Scientist: What kind of surface does this binder cover? The target is a peptidase M15C domain-containing protein, possibly just one domain of it, and the binder is an 85-residue minibinder.

Target sequence: MTETLGQKQRRFTRMIGLLIEYAYQNGYELTFGDAYRDPRVHGQVGEKKSYSSAGSLHKQRLAVDFNLFRDGRYLTQTEDHRLLGEYWESLGGAWGGRFNDGNHYSLEHDGRR

Starting binder sequence: MSLAALRREIRRIKREAKKPINKLARERLRELRAVEEEGRRDPGMTEDEVVYRVNKIARKYRAKGIKVRDEMDRKIEEATERAQQ

Predicted complex (target, then binder):
Amino acid sequence: MTETLGQKQRRFTRMIGLLIEYAYQNGYELTFGDAYRDPRVHGQVGEKKSYSSAGSLHKQRLAVDFNLFRDGRYLTQTEDHRLLGEYWESLGGAWGGRFNDGNHYSLEHDGRR
Amino acid sequence: MSLAALRREIRRIKREAKKPINKLARERLRELRAVEEEGRRDPGMTEDEVVYRVNKIARKYRAKGIKVRDEMDRKIEEATERAQQ
Repeated sequence: MTETLGQKQRRFTRMIGLLIEYAYQNGYELTFGDAYRDPRVHGQVGEKKSYSSAGSLHKQRLAVDFNLFRDGRYLTQTEDHRLLGEYWESLGGAWGGRFNDGNHYSLEHDGRR
Repeated sequence: MSLAALRREIRRIKREAKKPINKLARERLRELRAVEEEGRRDPGMTEDEVVYRVNKIARKYRAKGIKVRDEMDRKIEEATERAQQ
């Protein structure tokens, strides 16, 4: 009936695979930024202990940041991610470009993005 | 207030929130350009250092953007509650 957190996390990971493939098919290359942010370092959900926000979905394995490249050049602007961001949204994801954070890709959880 | 008046007020609140959002976007762009310019001028600034600084800027402006959206949402909630009185 309702997807568990663990099922959501595994679905999120499958979606990342689709996003990576889509990026390379469209002439982009990626490196990982932050993915999992360990709550033992960054604080539990609801706790601010580091650079990570208290409610960060990175703490729940539901967000990833990607660094985007094309033709060997690092692309730094939110709009550079738009093609990938809109694809991510078509899969049911939340793209950070709607909040000036174009490298951030997540699944909404408990009203957080 | 009427439902139509509430809808107009919500549109006004969203329009006002666009101002600080656009300001944050301009500030973020300015900071990113500065990092890119420093990377061009400084032969010791590696691609990895540029990536690190860009990600740090992104985290800062995401946090600021969240605050603006939360304030907008609060105003919409208040307007909705007033319309129901």

Colleague: It is mostly loops and strands. The target offers aromatic rings at Phe69 and Tyr74, polar groups at Thr76, Asn100 and Asn103, and charges such as Asp101 and Arg113. Two binder helices lie across this surface. The structures and binding effects are all model predictions, so experiments might show something different.

Scientist: What does A58Q do in the binder's second helix?

Colleague: It is predicted to stabilize the complex greatly. Ala58 only grazes target Asp101 and Asn103, whereas the longer glutamine hydrogen-bonds to the backbone of target Thr76.

Its neighbors adjust too. Binder Arg62 gains a salt bridge with target Asp65 and a hydrogen bond to Asn103, although it gives up its bond to the Arg113 backbone and comes near the positive Arg37. Binder Asn55 loses its own bond to Asn103. The benefit may come from both the amide's reach and this rearranged network. The edit becomes part of the parent sequence, the best design so far, against which the next edit is judged.

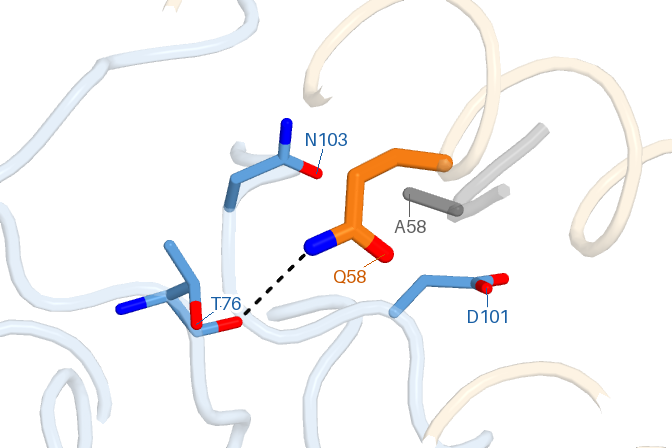
A58Q with target Thr76, Asp101 and Asn103, showing the old side chain in gray, the new one in orange and target residues in blue. Dashes in these pictures mark polar contacts in a single prediction; a bond that most other predictions lack is treated as absent in the text.

Scientist: How about V51Y, in the same helix?

Colleague: Computed binding goes down, so valine stays. Binder Val51 rests against target Tyr74, and the tyrosine extends that contact to Asn67 and Phe69. But the binder shifts, gaining some contacts elsewhere while losing others, including the salt bridge from its Arg62 to target Asp65. Accommodating the large ring may cost more than the extra packing returns.

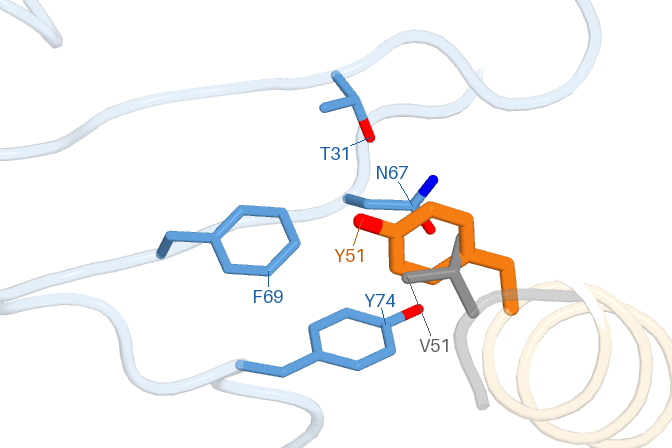
V51Y beside target Thr31, Asn67, Phe69 and Tyr74.

Scientist: And R28M, in the first helix?

Colleague: That trial comes out far behind in the prediction. Binder Arg28 lies against target Asn100 and hydrogen-bonds to its backbone. With methionine, the binder cannot be placed reliably, so there are no new contacts to interpret. A methionine side chain cannot donate that hydrogen bond, which suggests that arginine helps anchor the helix. The parent sequence keeps it.

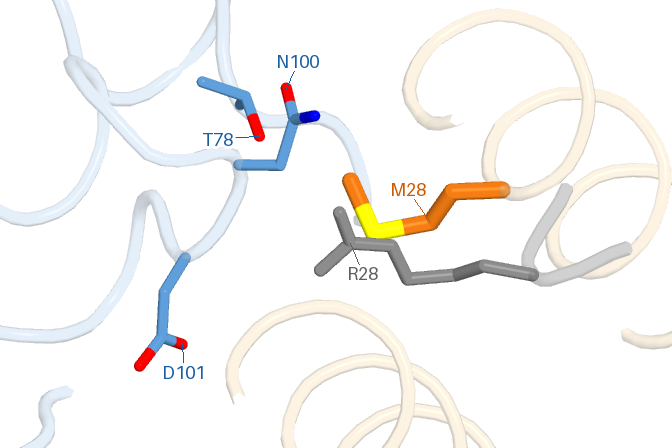
R28M with target Thr78, Asn100 and Asp101.

Scientist: What happens with R69V, farther along the second helix?

Colleague: It is predicted to destabilize the complex and is dropped. Both arginine and valine sit against target Phe99, and binder Gln58 even adds contact with target Asn103. These contacts don't explain the decline.

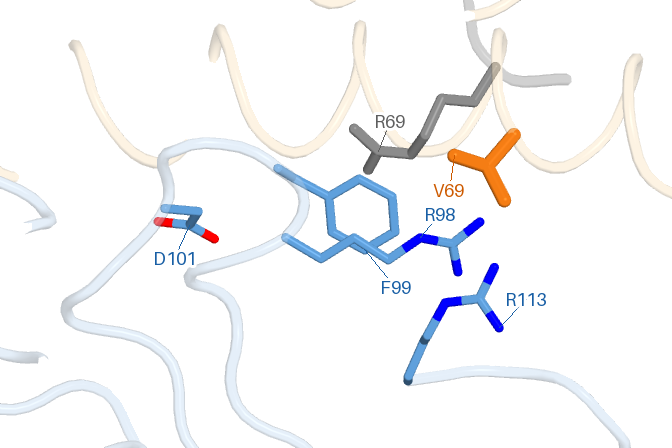
R69V near target Arg98, Phe99, Asp101 and Arg113.

Scientist: And R69M at that position?

Colleague: It also comes out behind the parent sequence in the prediction. Methionine keeps the contact with target Phe99, so touching the ring seems insufficient. Since a short branched side chain and a long flexible one both fall short, arginine's charge or polarity may matter in a way the contacts don't reveal. Arg69 stays.

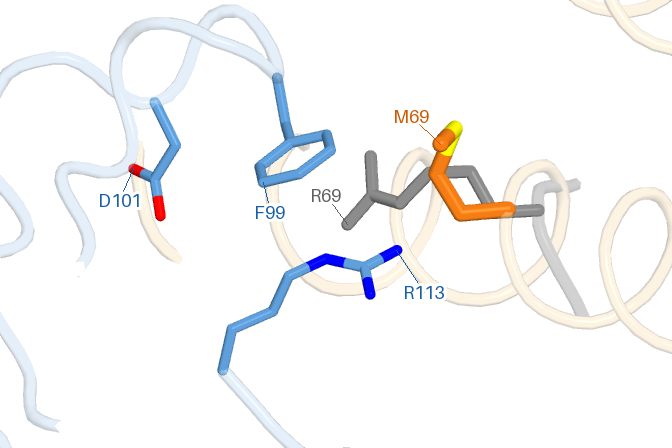
R69M near target Phe99, Asp101 and Arg113.

Scientist: How does V54Q fare?

Colleague: Computed binding goes down sharply. Val54, on the binder's second helix, nestles against target Tyr74 and Thr76. The glutamine variant has no dependable predicted arrangement, so any explanation is tentative. A compact nonpolar group plausibly suits the tyrosine ring and the threonine methyl better than a longer, polar amide does. Valine is retained.

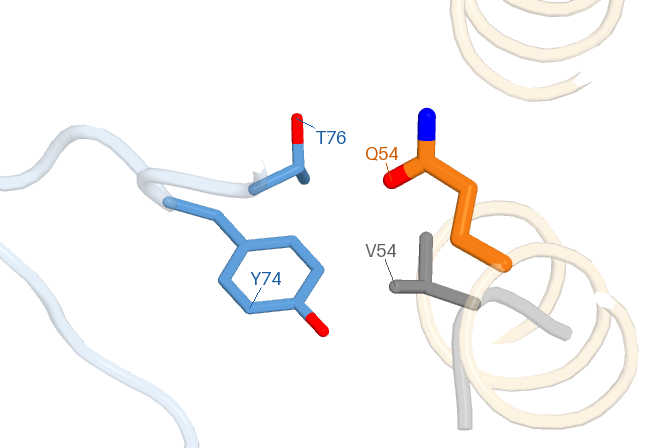
V54Q alongside target Tyr74 and Thr76.

Scientist: What about R62H, also in the second helix?

Colleague: This edit is predicted to destabilize the complex. Binder Arg62 forms salt bridges with target Asp65 and Asp101, hydrogen-bonds to Asn103, and lies against Asp101 and His104. Histidine preserves the packing and hydrogen-bonds to Asp101, but the salt bridges and the Asn103 bond disappear. Being shorter and mostly uncharged, it probably serves this acidic pair less well. Binder Gln58 and Arg69 pick up some packing, though Arg69 does so against the like-charged target Arg113. The parent sequence is unchanged.

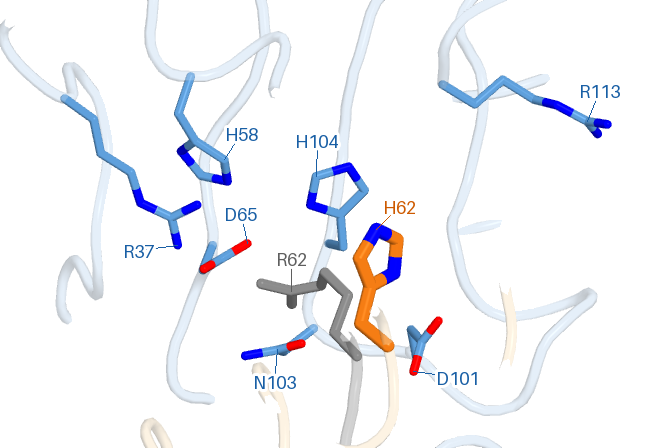
R62H among target Arg37, His58, Asp65, Asp101, Asn103, His104 and Arg113.

Scientist: Back on the first helix, what does L29N do?

Colleague: Computed binding goes up, and Asn29 joins the parent sequence. Leucine and asparagine both just brush target Gln77, so the local contacts offer little explanation. Elsewhere, binder Gln58 gains a hydrogen bond to target Asn103, and binder Glu47 eases away from target Phe69. A small polar residue may simply be a better neighbor for the Gln77 amide than a greasy one with little to pack against.

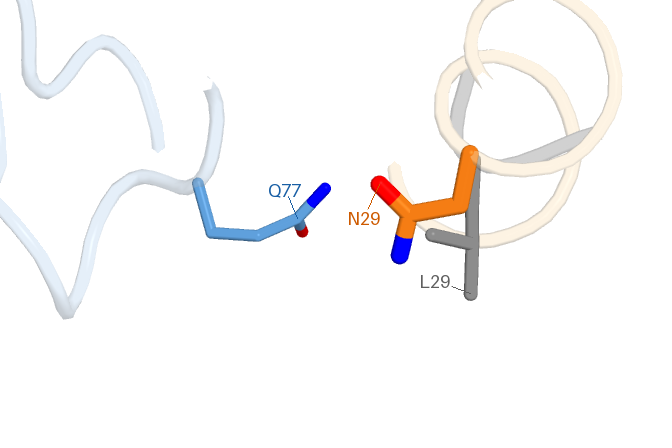
L29N next to target Gln77.

Scientist: And K18M, earlier in that helix?

Colleague: It comes out ahead in the prediction and is carried forward. Binder Lys18 has no lasting contact with the target, while methionine settles against target Phe99. Its flexible, sulfur-containing side chain is well suited to an aromatic ring, which is a likely source of the gain. A new hydrogen bond from binder Asn22 to target Asn100 may contribute as well.

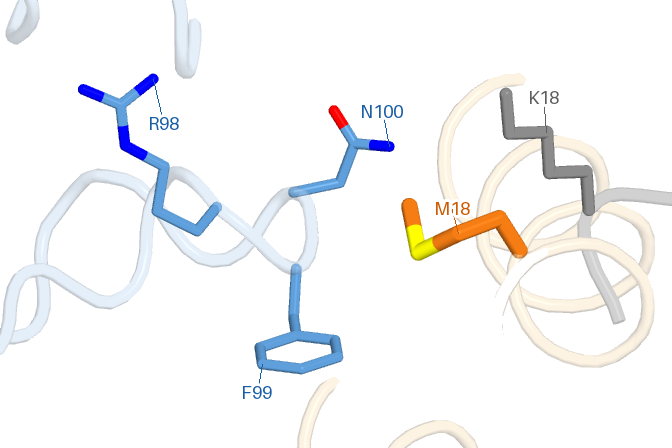
K18M with target Arg98, Phe99 and Asn100.

Scientist: What is the outcome of L32I?

Colleague: It is predicted to stabilize the complex, so the parent sequence takes Ile32. Leucine at this first-helix position only skims target Thr76 and Gln77, but isoleucine packs against Thr76. Binder Arg28 also adds a hydrogen bond to target Asn100. Leucine and isoleucine are the same size, so shape is the likely difference: branching nearer the backbone may put nonpolar bulk where the threonine can meet it.

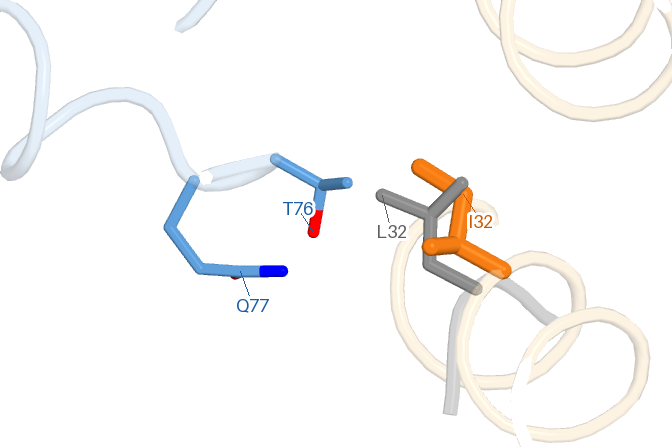
L32I beside target Thr76 and Gln77.

Scientist: How about E47V, near the start of the second helix?

Colleague: Computed binding is essentially unchanged. Binder Glu47 now makes only glancing contact with target Phe69 and Gly72, and valine merely grazes Phe69. Binder Val50 gains contact with target Tyr74, without an evident benefit. Position 47 may be too peripheral for a small nonpolar group to bury much surface. The edit is not kept.

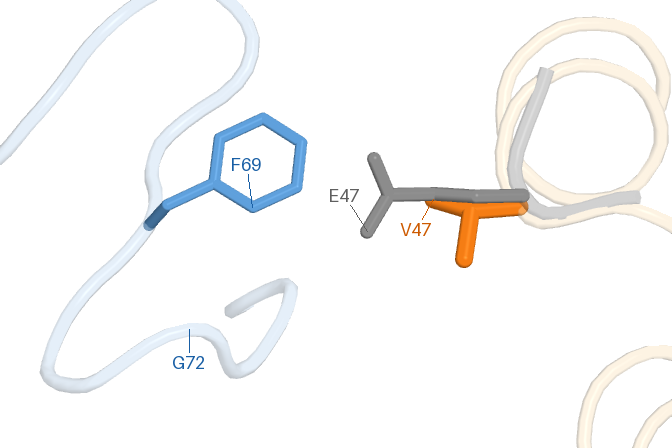
E47V near target Phe69 and Gly72.

Scientist: Returning to binder position 18, what does M18W do?

Colleague: The prediction puts it behind the parent sequence. Methionine fits against target Phe99, whereas tryptophan only lightly touches Arg98, Phe99 and Asn100. Binder Arg28 also loses a hydrogen bond to target Asn100, although binder Val50 gains packing with target Tyr74. Pairing aromatic rings takes the right geometry, and the rigid indole probably cannot settle where the flexible chain does. Met18 remains.

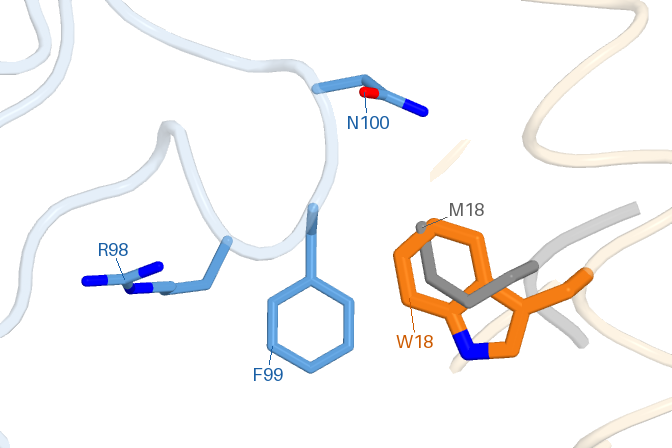
M18W with target Arg98, Phe99 and Asn100.

Scientist: And I32R?

Colleague: Computed binding goes down, and isoleucine stays. Arginine keeps the packing against target Thr76 and adds a hydrogen bond to it. Around it, though, binder Arg28 loses a hydrogen bond to target Asn100, binder Asn29 loses one it has by now formed with target Gln77, and binder Val54 comes off Thr76. The long, charged side chain appears to make its own bond at its neighbors' expense.

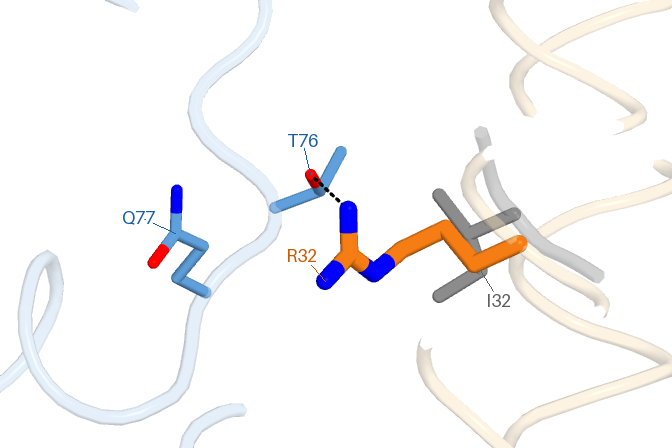
I32R beside target Thr76 and Gln77.

Scientist: What comes of E36T, a turn farther along the first helix?

Colleague: It comes out about level in the prediction. Binder Glu36 hydrogen-bonds to target Thr76, while the shorter threonine makes no persistent target contact. Binder Val54 also loses its contact with Thr76 as binder Val50 gains one with target Tyr74. Either these changes offset each other, or the glutamate's bond is worth little, as is common where water competes. The parent sequence keeps Glu36.

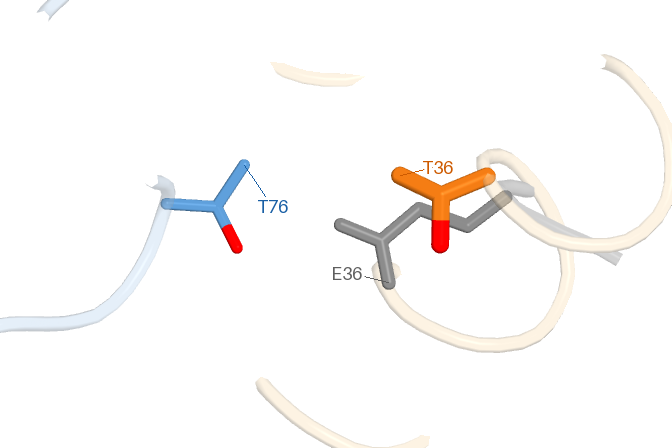
E36T next to target Thr76.

Scientist: What does I66V do in the second helix?

Colleague: There is no appreciable change in computed binding. Binder Ile66 rests on target Ser53, and valine, one carbon smaller, scarcely reaches it. Packing against this small polar loop residue seems to contribute little. Isoleucine is retained.

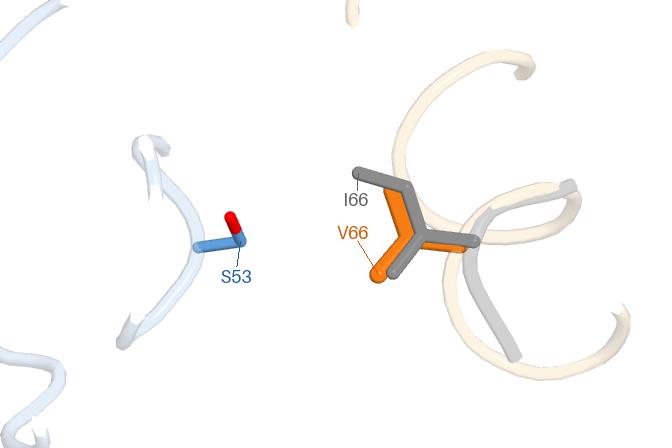
I66V next to target Ser53.

Scientist: And E47A?

Colleague: The predicted stability of the complex stays about the same, so Glu47 remains. Its faint contacts with target Phe69 and Gly72 vanish with alanine. Glutamate, valine and alanine all fare similarly, which supports the idea that this side chain does little at the interface.

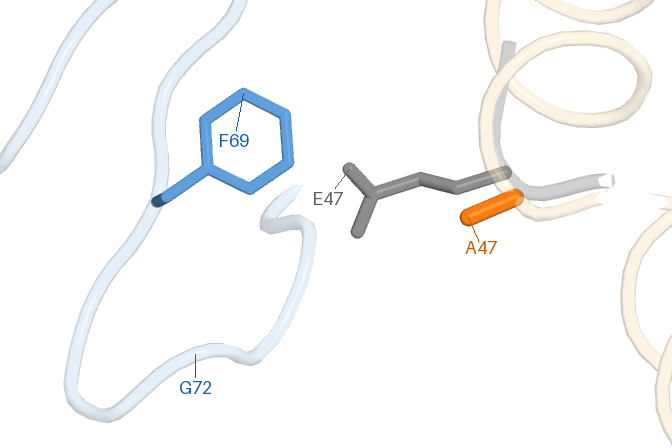
E47A near target Phe69 and Gly72.

Scientist: Which design ranks best overall?

Colleague: The one carrying A58Q, L29N, K18M and L32I. It comes out far ahead of the starting binder in the prediction, and its interface is modelled with confidence.

Final binder sequence: MSLAALRREIRRIKREAMKPINKLARERNREIRAVEEEGRRDPGMTEDEVVYRVNKIQRKYRAKGIKVRDEMDRKIEEATERAQQ

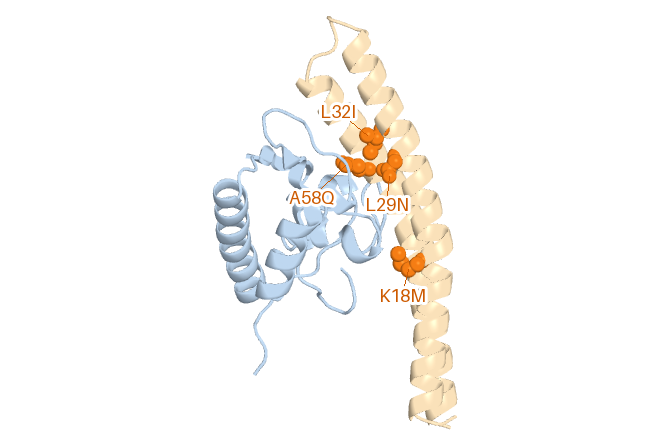
The whole final complex, with the target in pale blue, the binder in pale orange and the side chains that differ from the start as orange spheres.

Scientist: So what does this target want from a binder?

Colleague: The predictions favor well-fitted nonpolar side chains alongside a polar network. On the binder's first helix, that means flexible Met18 against target Phe99, branched Ile32 against Thr76, Arg28 donating hydrogen bonds to Asn100, and a small amide, Asn29, beside Gln77.

On the second helix, they favor compact valines at binder positions 51 and 54 against target Tyr74. Binder Gln58 supplies an amide that reaches target Asn103 in the final design, and binder Arg62 spans target Asp65 and Asp101. Arginine is also preferred to valine or methionine at binder position 69, for unclear reasons. Binder positions 36, 47 and 66 tolerate the smaller residues tried.

The predictions argue most strongly against methionine at binder position 28 and glutamine at 54. They also disfavor trading the salt bridges at 62 for a histidine, or putting bulky side chains at 18, 32 and 51, where the larger residues tried all cost contacts elsewhere in the interface.